Nanobody variants against a helical face of CsoR

The site on CsoR, a copper-sensing transcriptional repressor from Bacillota, poses a problem of mixed chemistry. Its helices carry long, charged arginines and polar amides next to small or nonpolar residues such as glycine, alanine and methionine. A binder has to fit this uneven surface while giving the polar groups it buries some replacement for water.

The target sequence is: MSEKHTHNHNHKNTKAVVNRLSRAIGHLEAVKKMVEEGRDCSEVLIQVSAVKSAINNIGKIILKDHIENCVVDAIETGDEEVVKQLNQAIDKFIK

The starting binder is a nanobody of 121 residues: QVQLVESGGGLVQAGGSLRLSCTASGYTLSRADTAWYRQAPGKERELVAAIYKGGTTKYADSVKGRFTISRDNTKNTVSLQMDSLKPEDTAVYYCNAIDNEILDDSLSDFWGQGTQVTVSS

Predicted complex (target, then binder):
Amino acid sequence: MSEKHTHNHNHKNTKAVVNRLSRAIGHLEAVKKMVEEGRDCSEVLIQVSAVKSAINNIGKIILKDHIENCVVDAIETGDEEVVKQLNQAIDKFIK
Amino acid sequence: QVQLVESGGGLVQAGGSLRLSCTASGYTLSRADTAWYRQAPGKERELVAAIYKGGTTKYADSVKGRFTISRDNTKNTVSLQMDSLKPEDTAVYYCNAIDNEILDDSLSDFWGQGTQVTVSS
């Protein structure tokens, strides 16, 4: 299955995720320059940690959006228990 | 409710300077990655400068050495000092803030309305 398009969900979430990804890429490039310029190691590590957190949260957003699409599918098929179980798992993951 | 308000745009001669300001209400900008973007007529929106939560900055190659992004936590404001302005800097400039820790509002990209900068030759 090469690709499945959804209407408004993909359009809105793709733009938001792409913007966050672009910002994280730019931040990581700035950190690379800090290393090249010999900036203090503890300064660099603080910035690396910030980029790591940003990327992790981008992943959480993508996963939550996927789960919400599963919720819509479950409502259309009538199986809401799977959705509840998935939401509980994502809540535990996104701490 | 979060609002970003840009100010400081206008008409300036080539070689002149402007200082743009982005002030937030309902949100503390020191928690965010904040950036200035610009869009000229017929062109795609492009990153101009960013200041990250920890204070690290990034600039587009076309503005390095001429523009300076800064944050004033006392005024809850992110500014863009634009020196040695060129006609090609003419664009609408937008302030954008992202809080990477907000997940319930995953579309928590906050954008201002934009401010026009026009550089005449």

Residues are numbered sequentially along each chain, without an antibody numbering scheme. All structures here are computed, and the effect of each mutation is inferred from the predicted interface, with nothing measured. Each design is made from the current lead, initially the starting nanobody, and compared with it.

1. The design pairs D33→G in CDR1 with D109→N in CDR3. Binder D33 rests against target R23 and shares a backbone hydrogen bond with it, while binder D109 hydrogen-bonds to target N19. Together the mutations seem to diminish predicted affinity sharply. The variant has no reliable modelled pose, so its contacts are unknown. Removing negative charge near an arginine-bearing helix could be costly, and glycine may also loosen CDR1, but the two mutations cannot be judged separately. The start remains the current lead.

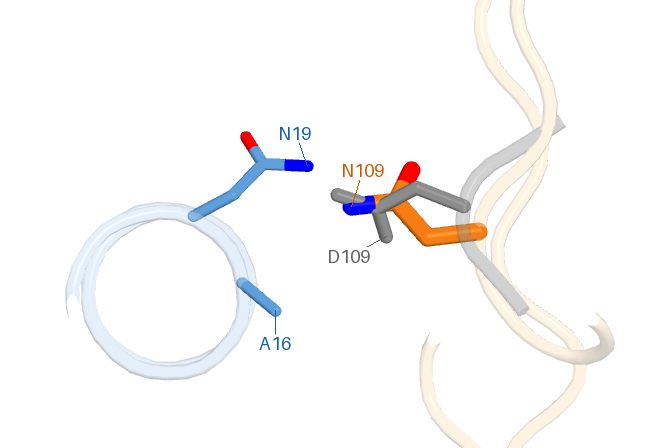
D109→N with the variant laid onto the earlier design's pose, showing the old side chain in gray, the new one in orange and target A16 and N19 in blue. Each close-up shows one of several predicted models, with close polar atoms joined by dashes; the text counts only contacts that most of the models share.

2. Both E101→T and L107→K fall in CDR3. Binder E101 hydrogen-bonds to target S53, and binder L107 has no consistent partner on the target. The computed binding call is weakened relative to the current lead, and neither mutation is kept. The new side chains cannot be placed with confidence. The pair makes the loop more positive, which may suit it poorly to a surface carrying target R20 and K60.

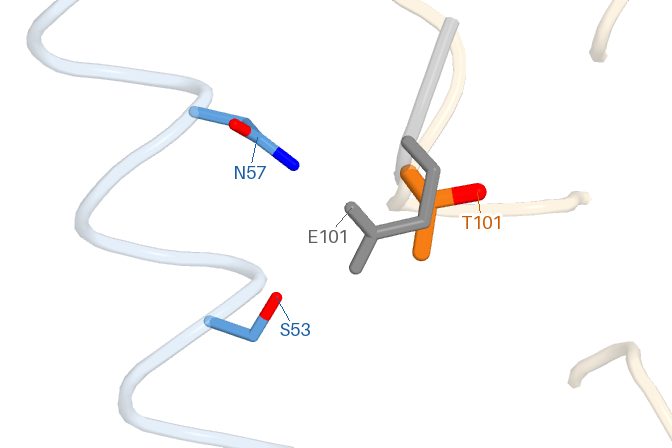
E101→T, with target S53 and N57.

3. Y52→S changes a CDR2 tyrosine that lies across target R23, G26 and H27 and hydrogen-bonds to the backbone of H27. If the binder undergoes this mutation, its complex is predicted to form far less readily, so the tyrosine stays. No dependable pose emerges. Glycine leaves an open patch on a helix that a flat ring can cover, and serine is probably too short either to cover target G26 or to reach the backbone beside it.

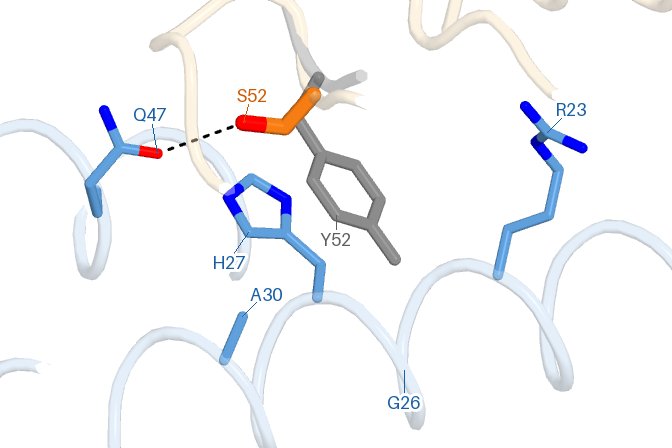
Y52→S, with target R23, G26, H27, A30 and Q47.

4. N100→Y alters a CDR3 residue that sits against target A54 and has a backbone hydrogen bond with target N57. The mutation is a predicted loss for binding and is set aside. The modelled placement is too uncertain to give new contacts. One reading is that the space near target A54 admits a compact amide, whereas a ring displaces the loop and its backbone bonding.

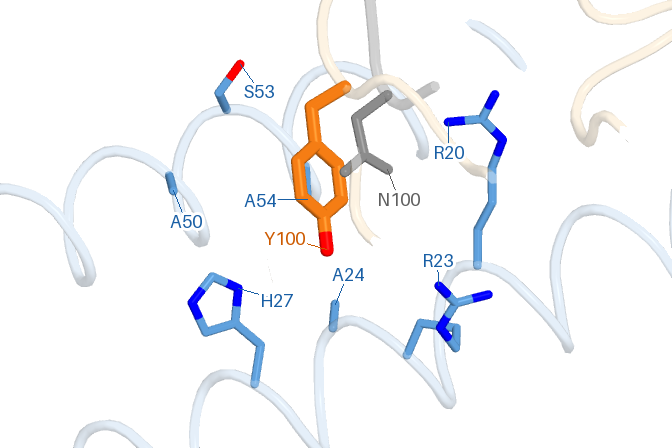
N100→Y, with target residues including R20, R23, H27 and A54.

5. This design combines T56→Y in CDR2 with N96→G in CDR3. Binder T56 hydrogen-bonds to target Q47, and binder N96 to target R23. In the presence of both mutations, predicted binding appears diminished, and the current lead stands. No trustworthy structure shows what replaces those bonds. Crowding by the tyrosine and the loss of a partner for the arginine are both plausible causes.

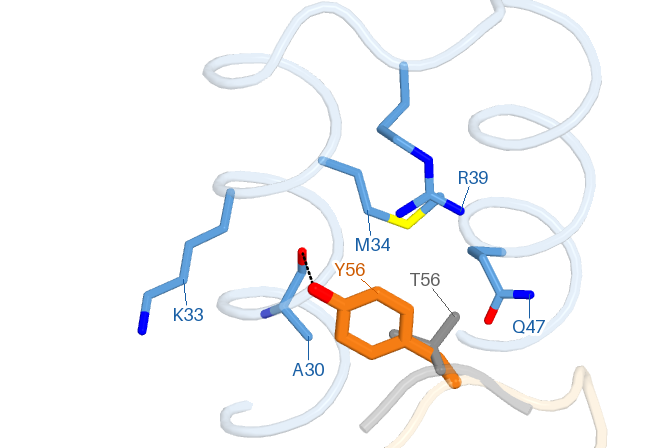
T56→Y, with target A30, K33, M34, R39 and Q47.

6. Y52→T puts a branched alcohol in place of the ring that covers target R23, G26 and H27. It seems to diminish predicted affinity greatly and is not carried forward. Again the complex has no settled geometry. Serine and threonine both keep a hydroxyl and both fare badly, which suggests that binder position 52 depends on the reach and broad face of tyrosine.

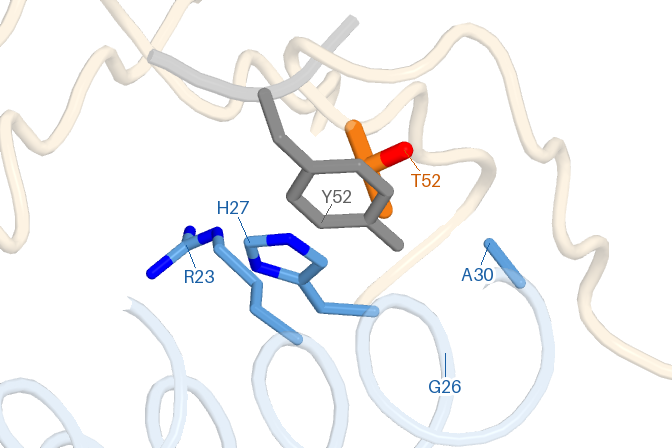
Y52→T, with target R23, G26, H27 and A30.

7. T56→W comes with S106→L in CDR3. Binder T56 bonds to target Q47, while binder S106 makes no lasting contact. For this pair, the computed call is weaker binding than the current lead, which is retained. New contacts cannot be assigned reliably. This design and design 5 both put a large aromatic at binder position 56, hinting at a size limit, although each has a second mutation that could be responsible.

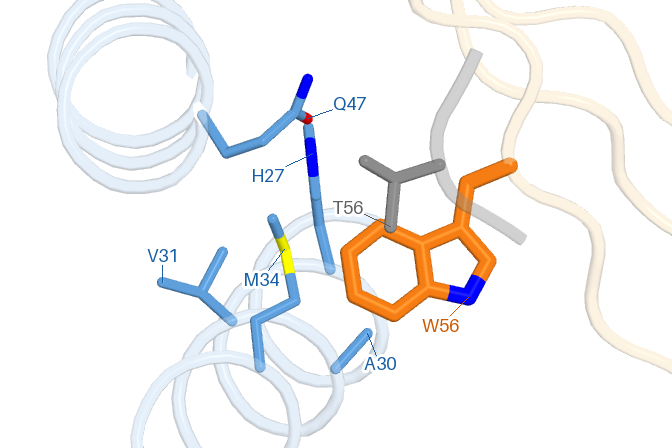
T56→W, with target H27, A30, V31, M34 and Q47.

8. D104→Y replaces a CDR3 aspartate that only grazes target K64. With this mutation, the complex is expected to form about as readily as before. The tyrosine also just brushes that lysine. Elsewhere, binder Y52 loses its packing against target R23, and binder I102 loses its backbone hydrogen bond with target R20. Position 104 probably lies too near the edge of the interface for this exchange to matter much. The current lead keeps its aspartate.

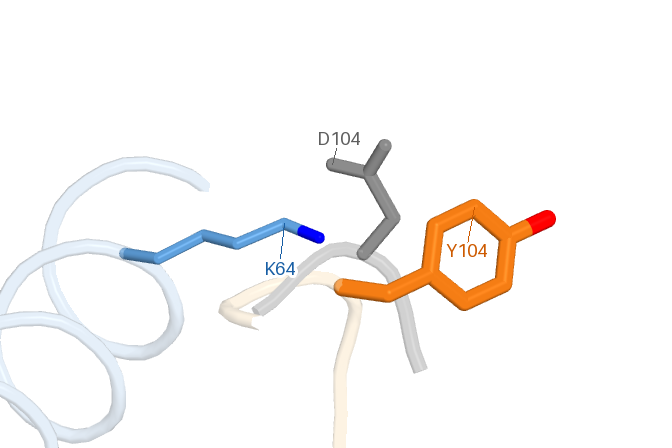
D104→Y, with target K64.

9. The design joins K58→Y in CDR2 with E101→D in CDR3. Binder K58 lies against target G26 and forms a salt bridge with target E29, and binder E101 bonds to target S53. The pair is a predicted gain for binding and becomes the current lead. The new tyrosine lies over target G26 and E29, while the aspartate has no steady partner. The pose shifts, so that binder framework residue Y37 meets target N19 and bonds to its backbone, and binder L47 meets target S22. Binder D99 and I102 lose their backbone bonds with target R20, and binder L103 leaves target N57. A ring on the helix surface may be worth more than an exposed salt bridge, but this design alone cannot credit either mutation.

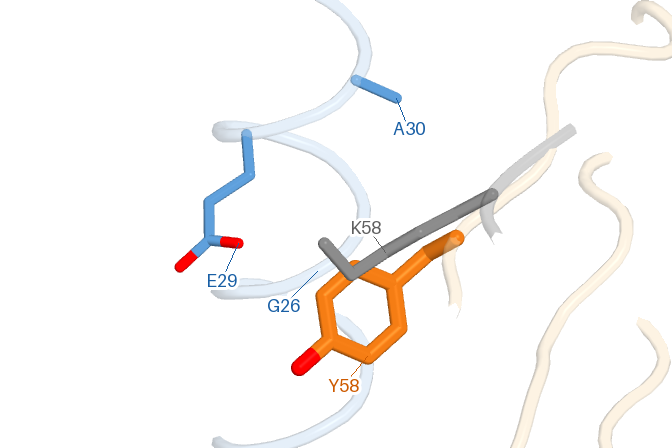
K58→Y, with target G26, E29 and A30.

10. T56→L changes a threonine that, in the shifted pose, rests on target M34. With leucine present, modelled binding appears enhanced, and this design takes over as the current lead. Binder L56 contacts target A30, M34 and Q47, and binder N100 gains packing against target S53. Alanine and methionine offer a nonpolar patch, which leucine likely fills more fully than threonine does without the rigid bulk of an aromatic ring.

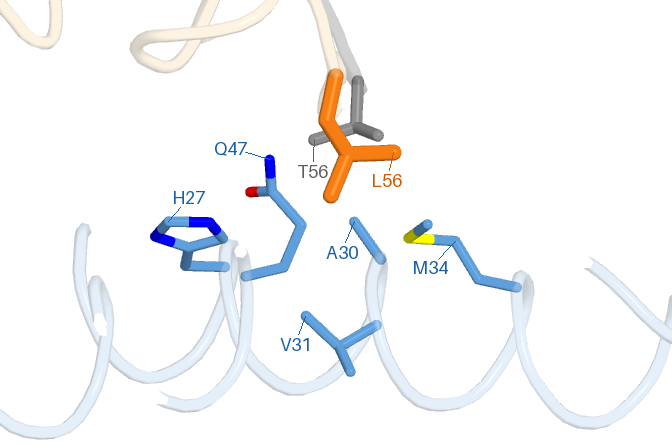
T56→L, with target H27, A30, V31, M34 and Q47.

11. D101→E restores the longer acid where the binder's aspartate makes only glancing contact with target S53. It seems to leave predicted affinity intact, and the current lead keeps D101. The glutamate finds no persistent partner. Since the two acids are about equivalent here, K58→Y is the likelier source of the gain in design 9, though the surrounding sequence has since changed.

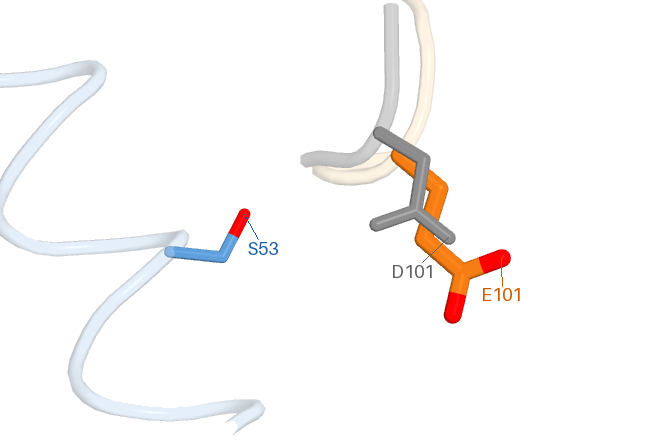
D101→E, with target S53.

12. Y58→I is made together with L107→F. In the current lead, binder Y58 covers target G26, and binder L107 now lies against target N57 and I61 and shares a backbone hydrogen bond with target R20. The predicted binding call is weakened, so both mutations are dropped. Isoleucine still reaches target G26, but phenylalanine holds no stable contact. Binder D33 and A35 gain contacts with target R23, and binder Y37 bonds to target N19 itself in place of its backbone. Binder L47 and N100 come away from target S22 and S53, respectively. The cost may come from disengaging part of CDR3, from losing the flat ring at position 58, or from both.

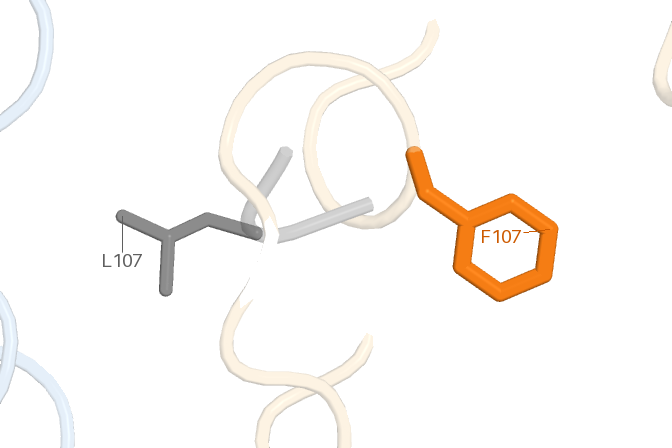
L107→F with the old binder laid onto the new pose, where no target residue is close enough to be drawn.

13. This design carries G54→T in CDR2 and D105→L in CDR3. Binder G54 has no regular target contact, and binder D105 forms a salt bridge with target K64. If the binder takes both mutations, the complex is predicted to form more readily, and the design becomes the current lead. The threonine presses against target Q47 and hydrogen-bonds to it, while the leucine settles among target N13, A16, R20 and I61. The pose shifts again. Binder D33 and A35 engage target R23, binder L47 leaves target S22, and binder Y37 trades its packing and backbone bond at target N19 for a different hydrogen bond to that residue. Both mutations could contribute, threonine by pairing with an amide and leucine by burying nonpolar surface.

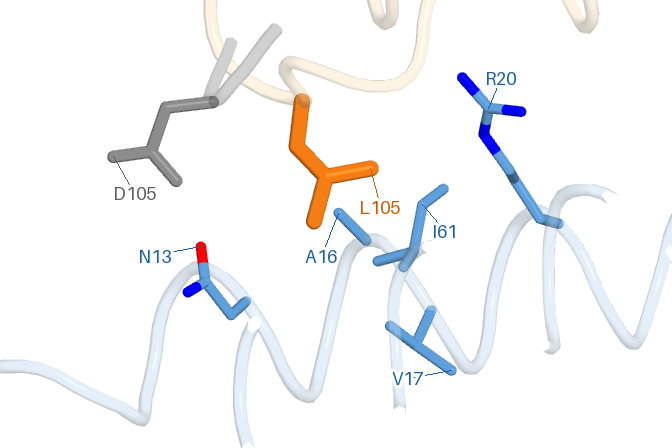
D105→L with the old binder laid onto the new pose, alongside target N13, A16, V17, R20 and I61.

14. L56→F enlarges the CDR2 side chain that sits among target A30, M34 and Q47. The mutation is a large predicted loss for binding, and leucine is retained. Phenylalanine keeps those neighbours and adds target H27, so the contacts alone do not explain the result. A strained fit for the rigid ring is possible, and would agree with the tyrosine and tryptophan designs at this position.

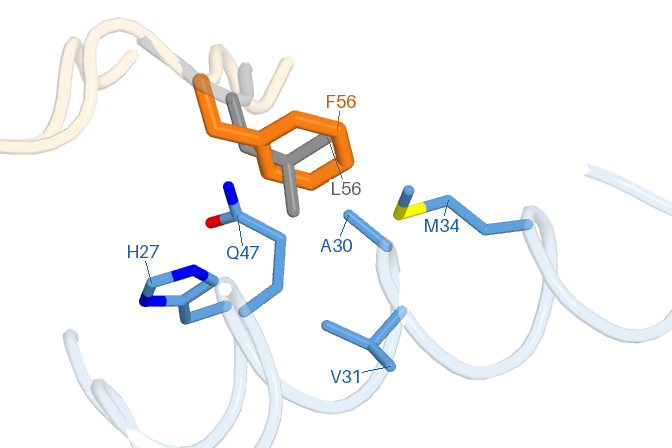
L56→F, with target H27, A30, V31, M34 and Q47.

15. A97→D places an acid near the start of CDR3, where the alanine has no sustained contact with the target. In its presence, computed binding appears unaffected, and the current lead is unchanged. The aspartate gains no steady partner either. Extra negative charge apparently adds little when it does not engage a target arginine.

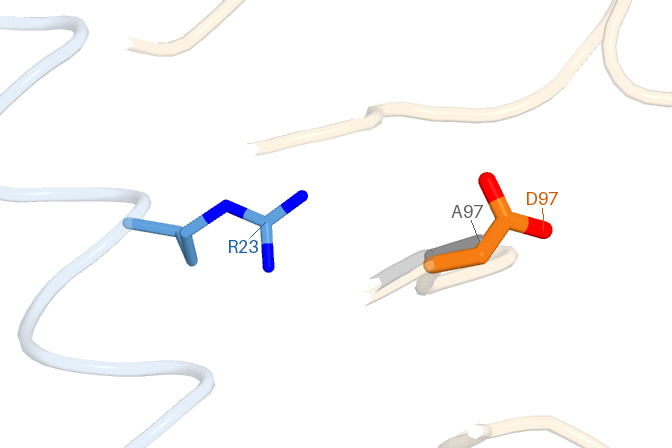
A97→D, with target R23.

16. D109→S shortens the CDR3 residue that hydrogen-bonds to target N19. It seems to leave predicted affinity about the same and is not adopted. Serine only skims that asparagine, so the bond looks dispensable, perhaps because binder Y37 and N96 also bond to it. This points toward D33→G as the costlier mutation in design 1, but both the replacement and the surrounding sequence differ.

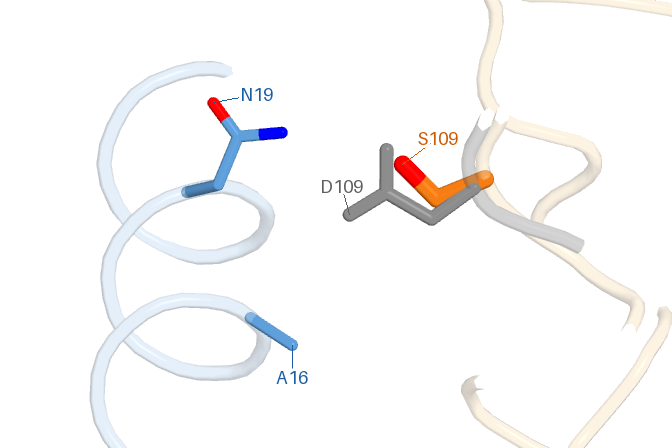
D109→S, with target A16 and N19.

The best design overall is design 13, which carries G54→T, T56→L, K58→Y, E101→D and D105→L. Its predicted binding is far better than that of the start, and its modelled interface is moderately confident.

Its sequence is: QVQLVESGGGLVQAGGSLRLSCTASGYTLSRADTAWYRQAPGKERELVAAIYKTGLTYYADSVKGRFTISRDNTKNTVSLQMDSLKPEDTAVYYCNAIDNDILDLSLSDFWGQGTQVTVSS

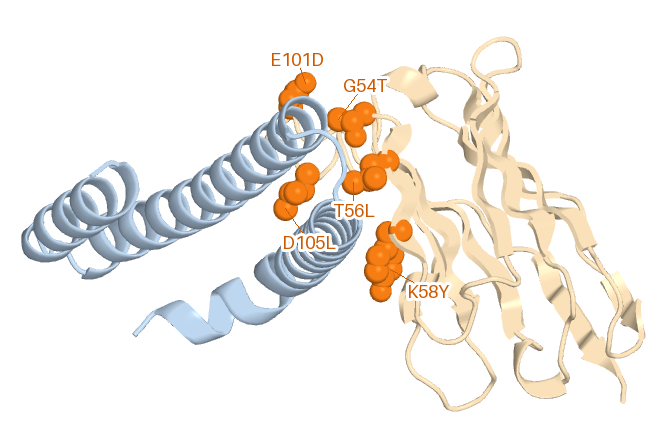
The whole final complex, with the target in pale blue, the binder in pale orange and the side chains that differ from the start as orange spheres.

The predictions favor a binder that surrounds target N19, R20 and R23 with hydrogen-bond partners and adds fitted packing on either side. In the final model, binder D33, Y37, N96, S108 and the CDR3 stretch from D99 to I102 supply much of that bonding, with I98 lying across the same target residues. In CDR2, the favored side chains are tyrosines at 52 and 58 over target G26, leucine at 56 against target A30 and M34, and a small polar threonine at 54 beside target Q47. In CDR3, they are a compact asparagine at 100 and leucines at 103 and 105 near target I61. The evidence is firmest for binder positions 52, 56 and 100, which are changed singly, while 54, 58 and 105 are changed only in pairs and 103 is never varied.

The predictions disfavor small alcohols at binder position 52 and aromatic rings at 56 or 100. Less certainly, they argue against glycine at 33 or 96 and against replacing L107 with lysine or phenylalanine. Binder positions 97, 104 and 109 each tolerate the single mutation tried there, and 101 accepts either acid.